# Mutating a nanobody against a mite trafficking protein

The target is a subunit of the trafficking protein particle complex from Gamasina, a group of mites, and the sequence may cover just one domain of it.

Target sequence: MAVALALINKDNSPLYLRTVAEPANGEVAHKLLYMLHTSLDVVEEKVNSSVPGKNDSRDLCLGVLYSLDEYKLYGYVTNTKIKIVIIVELGVAVQFRDNDLRNWFNRLHQAYTEVISNPFYVAGEEIKSKKFEAVVNDIMRKQ

Starting nanobody: DVQLQASGGGSVQAGGSLRLSCVASQNIRRFWYMGWYRQVPGSQRERVALIGLSITVYAGSVEGRFTISRDNAKNSIYLQMNNLKPEDSAVYYCRADNRRDYWGQGTQVTVSS

This is the structural model for those sequences.
Amino acid sequence: MAVALALINKDNSPLYLRTVAEPANGEVAHKLLYMLHTSLDVVEEKVNSSVPGKNDSRDLCLGVLYSLDEYKLYGYVTNTKIKIVIIVELGVAVQFRDNDLRNWFNRLHQAYTEVISNPFYVAGEEIKSKKFEAVVNDIMRKQ
Amino acid sequence: DVQLQASGGGSVQAGGSLRLSCVASQNIRRFWYMGWYRQVPGSQRERVALIGLSITVYAGSVEGRFTISRDNAKNSIYLQMNNLKPEDSAVYYCRADNRRDYWGQGTQVTVSS
């Protein structure tokens, strides 16, 4: 079950943050935000271990970044250095497959591309698109 | 180098209100979250409120009384503090986090009975 996700600019500033935790459970929300934020070190480590100038666009997924308690974090980096991190909660009844995760990343990547195609969107600003939000809601609700 | 300047502290009677402001020297969209912490002498700093884009987190002791907000155009965050209690008396610090911690100078809040 996807319980949190982040879209992250190339300079590591956040473009979009979402958790499933309600405001009444602020400790869970804080834990999920902390895990999203600290995952950047692992994302950079995996990206920096790649050979410069050798870009293989066939698979942008970074795999598992790390695990903590009941959570697993997965990463994805575009050729333009936009990063996507998804937190999955383990122990959900639905069995989770790598293809499901790849589909979620691809949908988020495409949704981001549509955001930046809007001439009124200022690059690097928070994503406030209702279309983007609908994609996020669908991914997180279908758990 | 990021500088955070906190202001808006002061003395009020219990039940009163104050609004704290924190102005950053750089564009605050760079930070994963910003927030307010408070410290009473002899104690650790405690988290009061955080804001990360649209997500807010409050300490239980202030929920329903305090509201954090952000204004990207002014590079500022605010803490609206309503129905203040003597136990809210502390030095309040603004924090910003972009994998490095940045702290502002504290602003004193004193609530008298």
């Amino acid at each position: 079950m996807a319980v949190a996700l982040a879209l992250i600019n190339k300079d590591n500033s956040p473009l979009y943050l979402r958790t499933v935790a309600e405001p009444a459970n602020g400790e869970v929300a804080h834990k999920l935000l902390y895990m999203l934020h600290t995952s950047l070190d692992v994302v950079e480590e995996k990206v920096n271990s790649s050979v410069p100038g050798k870009n293989d666009s066939r698979d942008l997924c970074l795999g598992v970044l790390y695990s903590l308690d009941e959570y697993k974090l997965y990463g994805y980096v575009t050729n333009t250095k936009i990063k996507i991190v998804i937190i999955v909660e383990l122990g959900v009844a639905v069995q989770f497959r790598d293809n499901d995760l790849r589909n979620w990343f691809n949908r988020l990547h495409q949704a981001y591309t549509e955001v930046i195609s809007n001439p009124f969107y200022v690059a690097g600003e928070e994503i406030k698109s209702k279309k983007f939000e609908a994609v996020v809601n669908d991914i997180m609700r279908k758990q | 180098d990021v500088q955070l300047q906190a202001s808006g502290g002061g003395s009020v009677q219990a039940g009163g209100s104050l609004r704290l402001s924190c102005v950053a020297s750089q564009n605050i969209r760079r930070f994963w979250y910003m927030g307010w912490y408070r410290q009473v002498p002899g104690s650790q700093r405690e988290r009061v409120a955080l804001i990360g884009l649209s997500i807010t987190v409050y300490a239980g002791s202030v929920e329903g009384r305090f509201t954090i907000s952000r204004d990207n155009a002014k590079n500022s965050i605010y803490l609206q503090m309503n129905n203040l209690k003597p136990e809210d008396s502390a030095v309040y610090y603004c924090r910003a986090d972009n994998r490095r911690d940045y702290w502002g100078q504290g602003t004193q809040v004193t609530v008298s009975s």

The site spans a target helix running through His30, Leu33, His37 and Asp41, the neighboring strand around Leu17, and loops carrying Pro14 and Glu126. Residues are numbered sequentially along each chain, not by an antibody scheme. Every structure and outcome here is a computational prediction, and none comes from an assay. Each design is built on the best design so far and compared with it.

1. With leucine in place of Ser54 in CDR2 and serine in place of Arg99 in CDR3, the nanobody ranks far lower. Ser54 only grazes the target, whereas Arg99 lies against the target's His37 and Leu40 and forms a salt bridge with Asp41. Losing that charge pair is a plausible cause, but the mutant has no reliable pose and the two mutations cannot be separated.

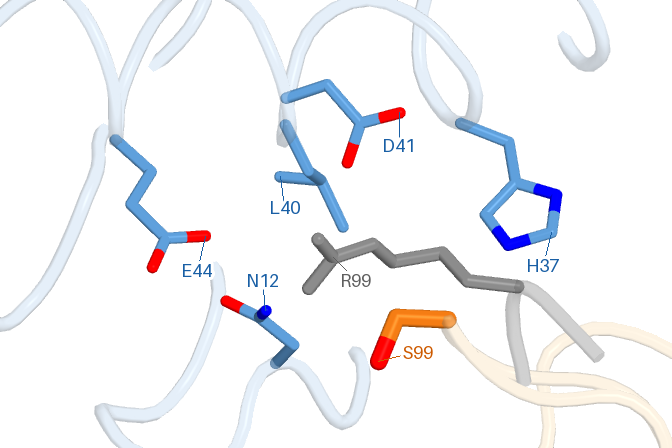
Serine in place of Arg99 near the target's His37, Leu40 and Asp41, with the old side chain gray, the new one orange and target residues blue. Here and below, any dashes link polar atoms that lie close in one sampled model; the text counts only contacts that most of the models share.

2. Threonine in place of Ile55 in CDR2 is predicted to destabilize the complex greatly. Isoleucine reaches from the target's Leu17, Arg18 and Thr19 across to Leu33, and threonine keeps only Leu33. The nanobody's Ser54 gains a hydrogen bond to the strand's backbone, which apparently cannot repay the lost packing.

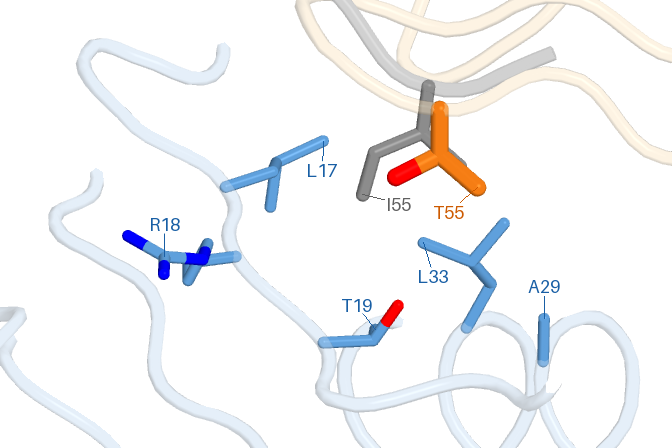
Threonine in place of Ile55, beside the target's Leu17, Thr19 and Leu33.

3. Leucine in place of Arg29 in CDR1, together with asparagine in place of Asp97 in CDR3, ranks lower. Arg29 pairs with the target's Glu125, while uncharged leucine merely brushes Ser13 and Pro14. Asn97 adds a hydrogen bond to the target's His37, perhaps too little to offset the missing salt bridge.

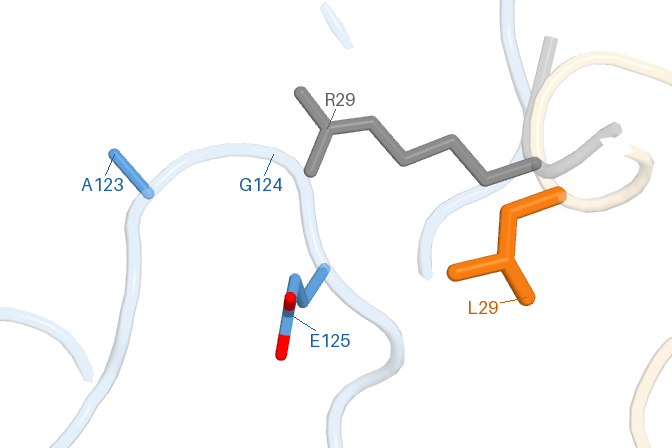
Leucine in place of Arg29, near the target's Glu125.

4. Next come phenylalanine in place of Arg30 and asparagine in place of Leu53, and the design ranks lower. Phe30 rests on the target's Asp11 and Ser13, a closer contact than arginine makes. Asn53 hydrogen-bonds to the backbone of the target's Pro14 but gives up leucine's packing on Tyr16. This largely nonpolar patch may prefer leucine, though either mutation could be responsible.

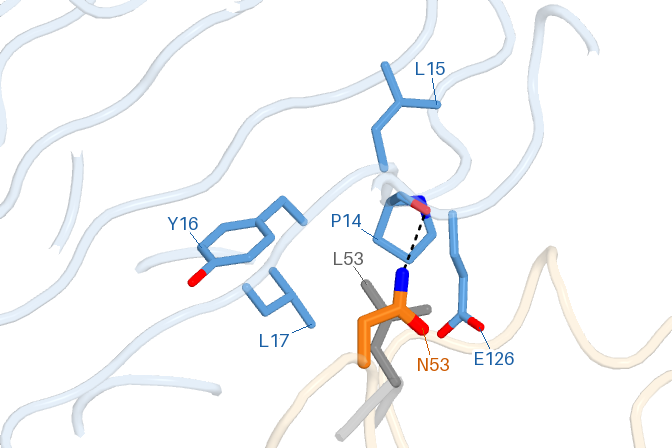
Asparagine in place of Leu53, among the target's Pro14, Tyr16, Leu17 and Glu126.

5. Pairing leucine in place of Arg29 with histidine in place of Arg30 is predicted to destabilize the complex. The salt bridge to the target's Glu125 disappears again, and neither new side chain does more than skim the loop around Ser13. Both designs carrying Leu29 fall behind, which suggests the arginine helps here. The starting nanobody remains the best design so far.

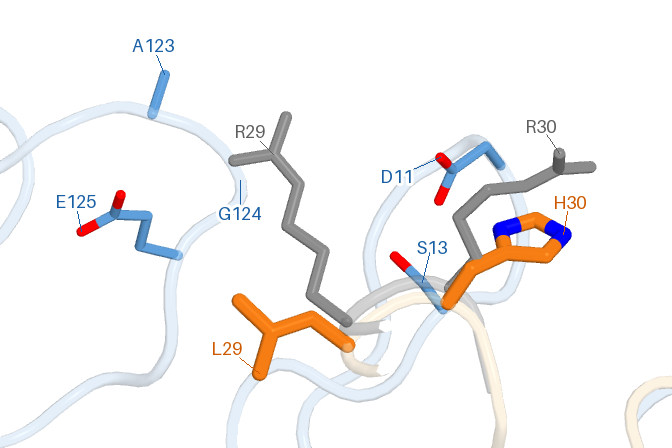
Leucine in place of Arg29 and histidine in place of Arg30, near the target's Asp11, Ser13 and Glu125.

6. Tyrosine in place of Gly52 and asparagine in place of Ile55 rank higher together. Where glycine hardly meets the target, the tyrosine ring lies against Leu17 and Leu33 and its hydroxyl can bond to Thr19. Asn55 exchanges isoleucine's packing for a hydrogen bond to the backbone of the target's Leu17. Position 52 seems to take over the nonpolar contacts that position 55 gives up, and both mutations carry forward.

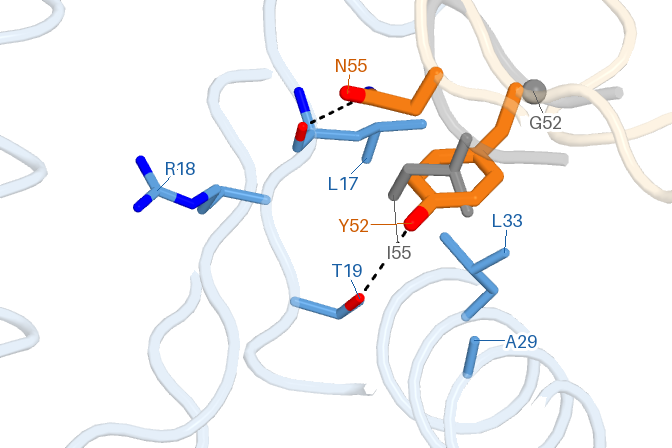
Tyrosine in place of Gly52 and asparagine in place of Ile55, by the target's Leu17, Thr19 and Leu33.

7. Alanine in place of Tyr52 leaves the ranking about level. Its methyl group still meets the target's Leu33, although the contacts with Leu17 and Thr19 go. Elsewhere, the nanobody's Leu53 picks up the target's Leu15 and Val57 picks up Gly26, which may compensate. The ring and hydroxyl look dispensable, but with no gain, tyrosine stays.

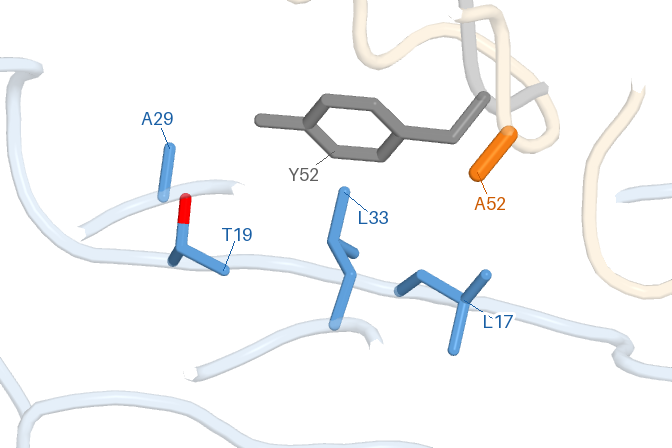
Alanine in place of Tyr52, facing the target's Leu17, Thr19 and Leu33.

8. With arginine in place of Tyr52, the design ranks lower. Arginine touches the target's Leu33 and reaches the backbone of Ala24, but the nanobody's Asn55 loses its bond to the strand. Since alanine is tolerated, the missing ring is an unlikely explanation. More probably, a long, charged side chain sits poorly among these leucines.

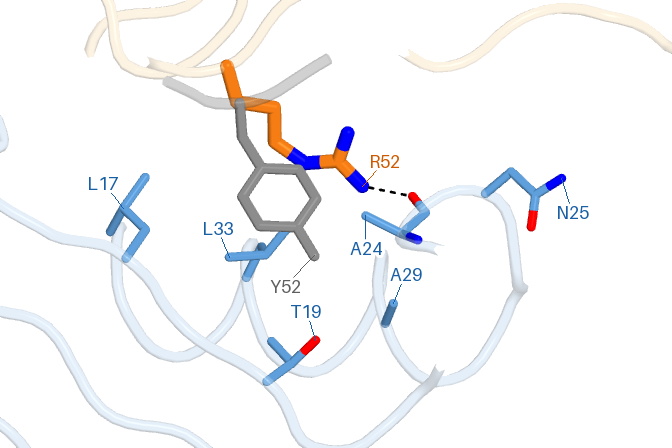
Arginine in place of Tyr52, with the target's Leu17, Ala24 and Leu33.

9. Isoleucine in place of Tyr33 in CDR1 makes little difference to the ranking. Both side chains rest on the target's His30 and Leu33, and only tyrosine hydrogen-bonds to His30. Covering this part of the helix seems to matter more than making that bond. Tyr33 is retained.

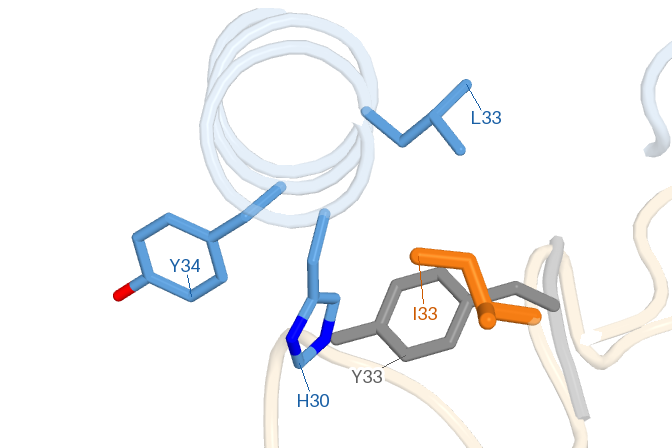
Isoleucine in place of Tyr33, against the target's His30 and Leu33.

10. Aspartate in place of Asn55, combined with tyrosine in place of Arg99, ranks far lower. Aspartate lacks the amide that can donate a hydrogen bond, and the link to the backbone of the target's Leu17 is lost. Tyr99 contacts the target's Asn12, His37 and Leu40 but cannot form a salt bridge with Asp41. Either loss, or both, could explain the drop.

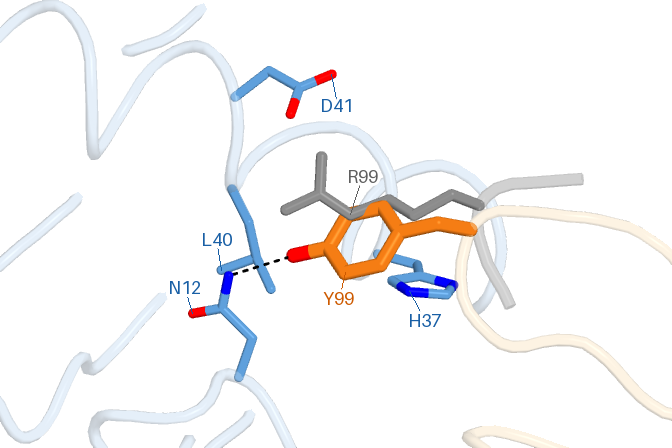
Tyrosine in place of Arg99, near the target's Asn12, His37, Leu40 and Asp41.

11. Putting isoleucine in place of Trp32 and histidine in place of Asp97 is predicted to destabilize the complex. Tryptophan fills a hydrophobic pocket lined by the target's Ala6, Ile8, Pro14, Leu17, Leu36, His37 and Leu40, of which isoleucine reaches only His37. His97 trades a hydrogen bond to that histidine for packing on it and on Tyr34. The emptied pocket is the likelier cost.

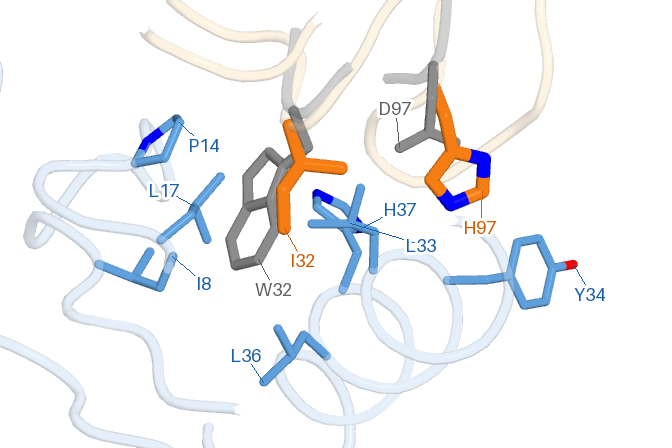
Isoleucine in place of Trp32 and histidine in place of Asp97, with the target's Leu17, Tyr34, Leu36 and His37.

12. Phenylalanine in place of Trp32 is predicted to stabilize the complex. It gives up the target's Ala6 and a hydrogen bond to the backbone of Asn12, yet keeps the rest of the pocket. In CDR3, Asp97 now packs against the target's His37 and Arg99 gains a salt bridge to Glu44. The smaller ring may let the nanobody settle more comfortably, and this becomes the best design so far.

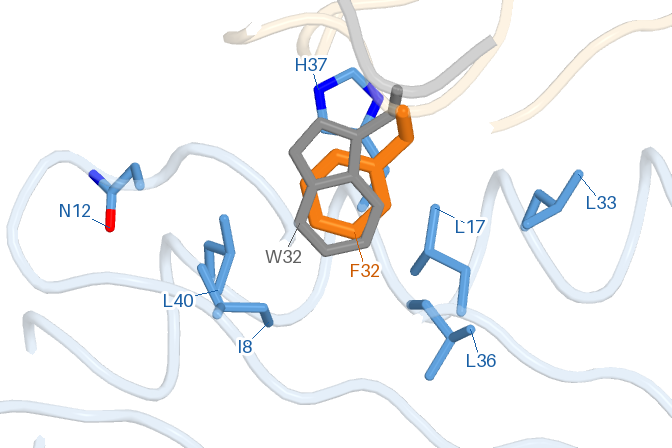
Phenylalanine in place of Trp32, surrounded by the target's Ile8, Leu17, Leu36, His37 and Leu40.

13. With proline in place of Phe32 and glycine in place of Tyr58, the design ranks far lower. No dependable pose emerges, so there are no new contacts to read. Tyr58 only skirts the target's Pro23 and Ala24, so suspicion falls on proline, which is too short to fill the pocket and restricts the loop's backbone. The glycine could also unsettle the nanobody itself.

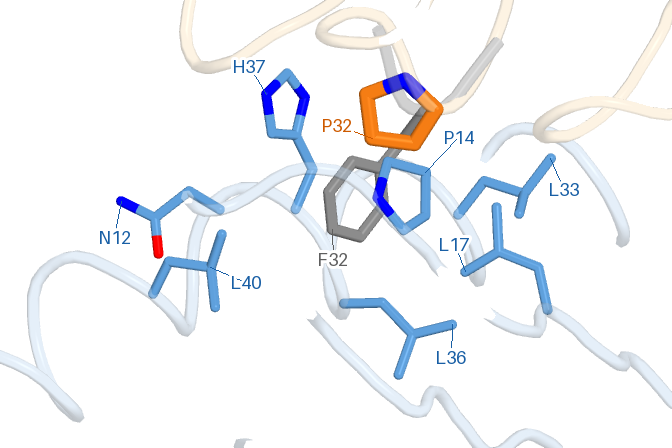
Proline in place of Phe32, laid onto the earlier design's pose, near the target's Pro14, Leu17, Leu36 and His37.

14. Tryptophan in place of Phe32 and glycine in place of Tyr52 restore two starting residues, and the design ranks far lower. Its pose is too uncertain to interpret. It differs from design 6 only by glycine at 52, and from the start only by asparagine at 55. This suggests that Asn55 needs a side chain at 52 to cover the target's Leu33, even one as small as alanine's.

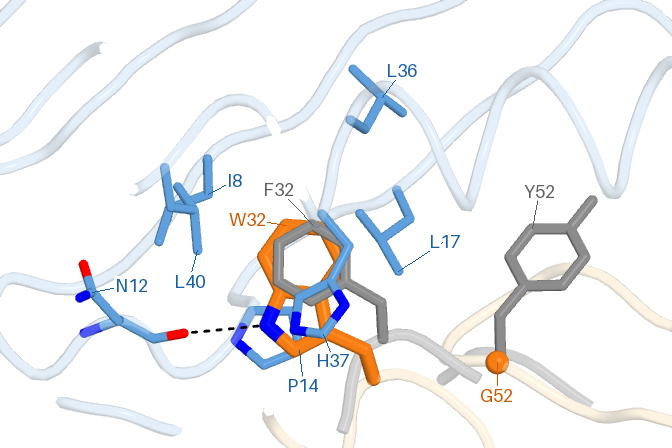
Tryptophan in place of Phe32 and glycine in place of Tyr52, with the target's Ile8, Pro14, Leu17 and Leu36.

15. Serine in place of Tyr52 plus alanine in place of Val57 is predicted to destabilize the complex severely. The pose shifts, leaving polar Ser52 in only faint contact with the target's Leu17 and Leu33. Position 57 moves from the target's Pro23 to Ala29 and His30, and the nanobody's Phe32 loses the target's Leu17. Shrinking both CDR2 side chains may remove the support that holds the original orientation.

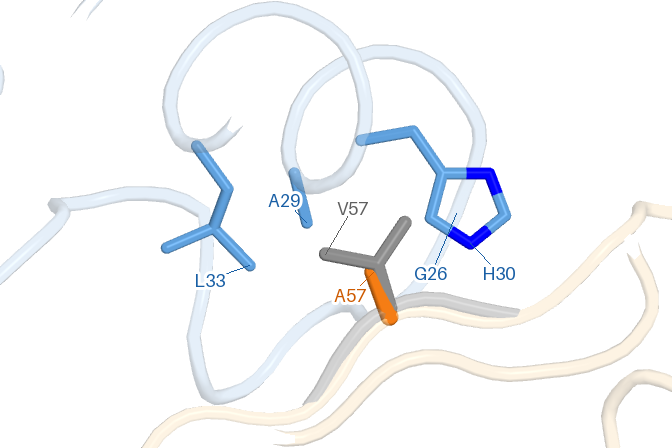
Alanine in place of Val57, with the old binder laid onto the new pose, near the target's Ala29 and His30.

16. Glycine in place of both Asp97 and Asn98 ranks higher. Asp97's hydrogen bond and packing with the target's His37 vanish, and position 98 stays at the fringe of the interface. The framework's Arg47 gains a bond to the backbone of the target's Asn25, while Arg99 loses Glu44. These contacts do not explain the gain, though glycines might relieve strain in CDR3. Both mutations are kept.

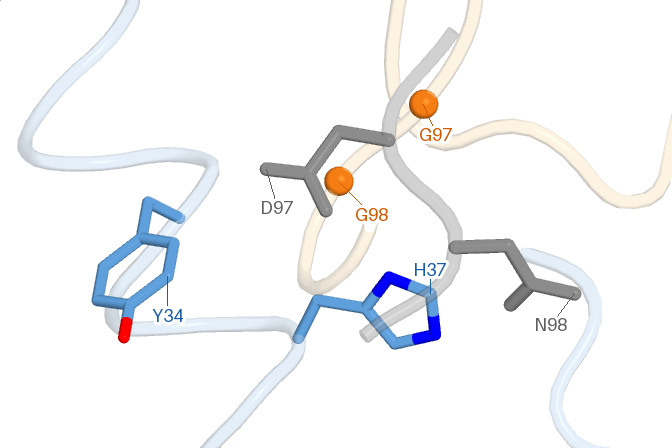
Glycine in place of Asp97 and Asn98, beside the target's Tyr34 and His37.

17. Threonine in place of Val57 ranks lower. Valine leans on the target's Glu22, whereas threonine only brushes Glu22 and Gly26. The two side chains have nearly the same shape, so exchanging a methyl for a hydroxyl probably costs nonpolar contact without earning a hydrogen bond.

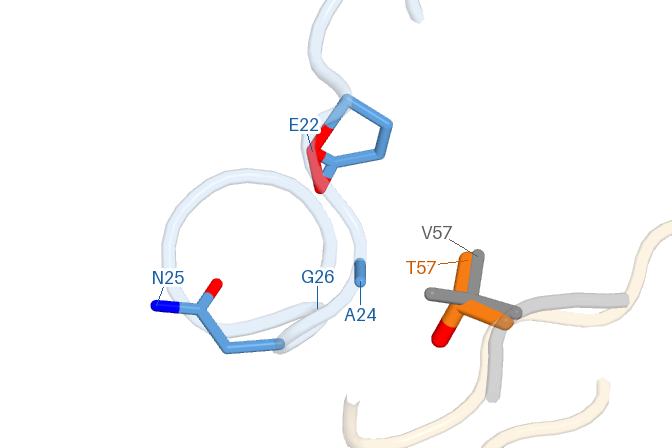
Threonine in place of Val57, near the target's Glu22 and Gly26.

Design 16 is the best overall. It ranks far higher than the start and has a confidently predicted interface, carrying Phe32, Tyr52, Asn55, Gly97 and Gly98.

Final nanobody: DVQLQASGGGSVQAGGSLRLSCVASQNIRRFFYMGWYRQVPGSQRERVALIYLSNTVYAGSVEGRFTISRDNAKNSIYLQMNNLKPEDSAVYYCRAGGRRDYWGQGTQVTVSS

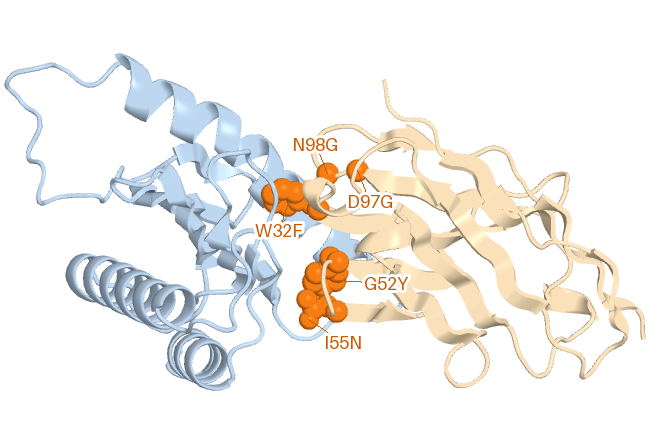
The whole final complex, with the target pale blue, the nanobody pale orange and the side chains that differ from the start as orange spheres.

Against this target, the predictions favor an aromatic ring at nanobody position 32, preferably phenylalanine, in the pocket between the target's Ile8, Leu17, Leu36 and Leu40. They also favor nonpolar cover for the target's Leu33, from tyrosine or alanine at 52 and tyrosine or isoleucine at 33. With 52 filled, asparagine at 55 can bond to the strand's backbone.

Around that core, the favored design keeps Leu53 against the target's Pro14 and Tyr16, Ser54 bonded to Glu126, Val57 against Glu22, Arg47 against His30, and Arg99 paired with Asp41. The case for Leu53, Ser54 and Arg99 comes only from paired mutations, as does the benefit of glycines at 97 and 98.

The predictions argue against arginine at 52, threonine at 57, threonine at 55 beside Gly52, and Asn55 with no side chain at 52. Less directly, they warn against emptying the pocket at 32, putting an acid at 55, or removing Arg99's charge. Throughout, a new hydrogen bond is no guarantee of a higher rank, especially when it comes at the cost of hydrophobic packing.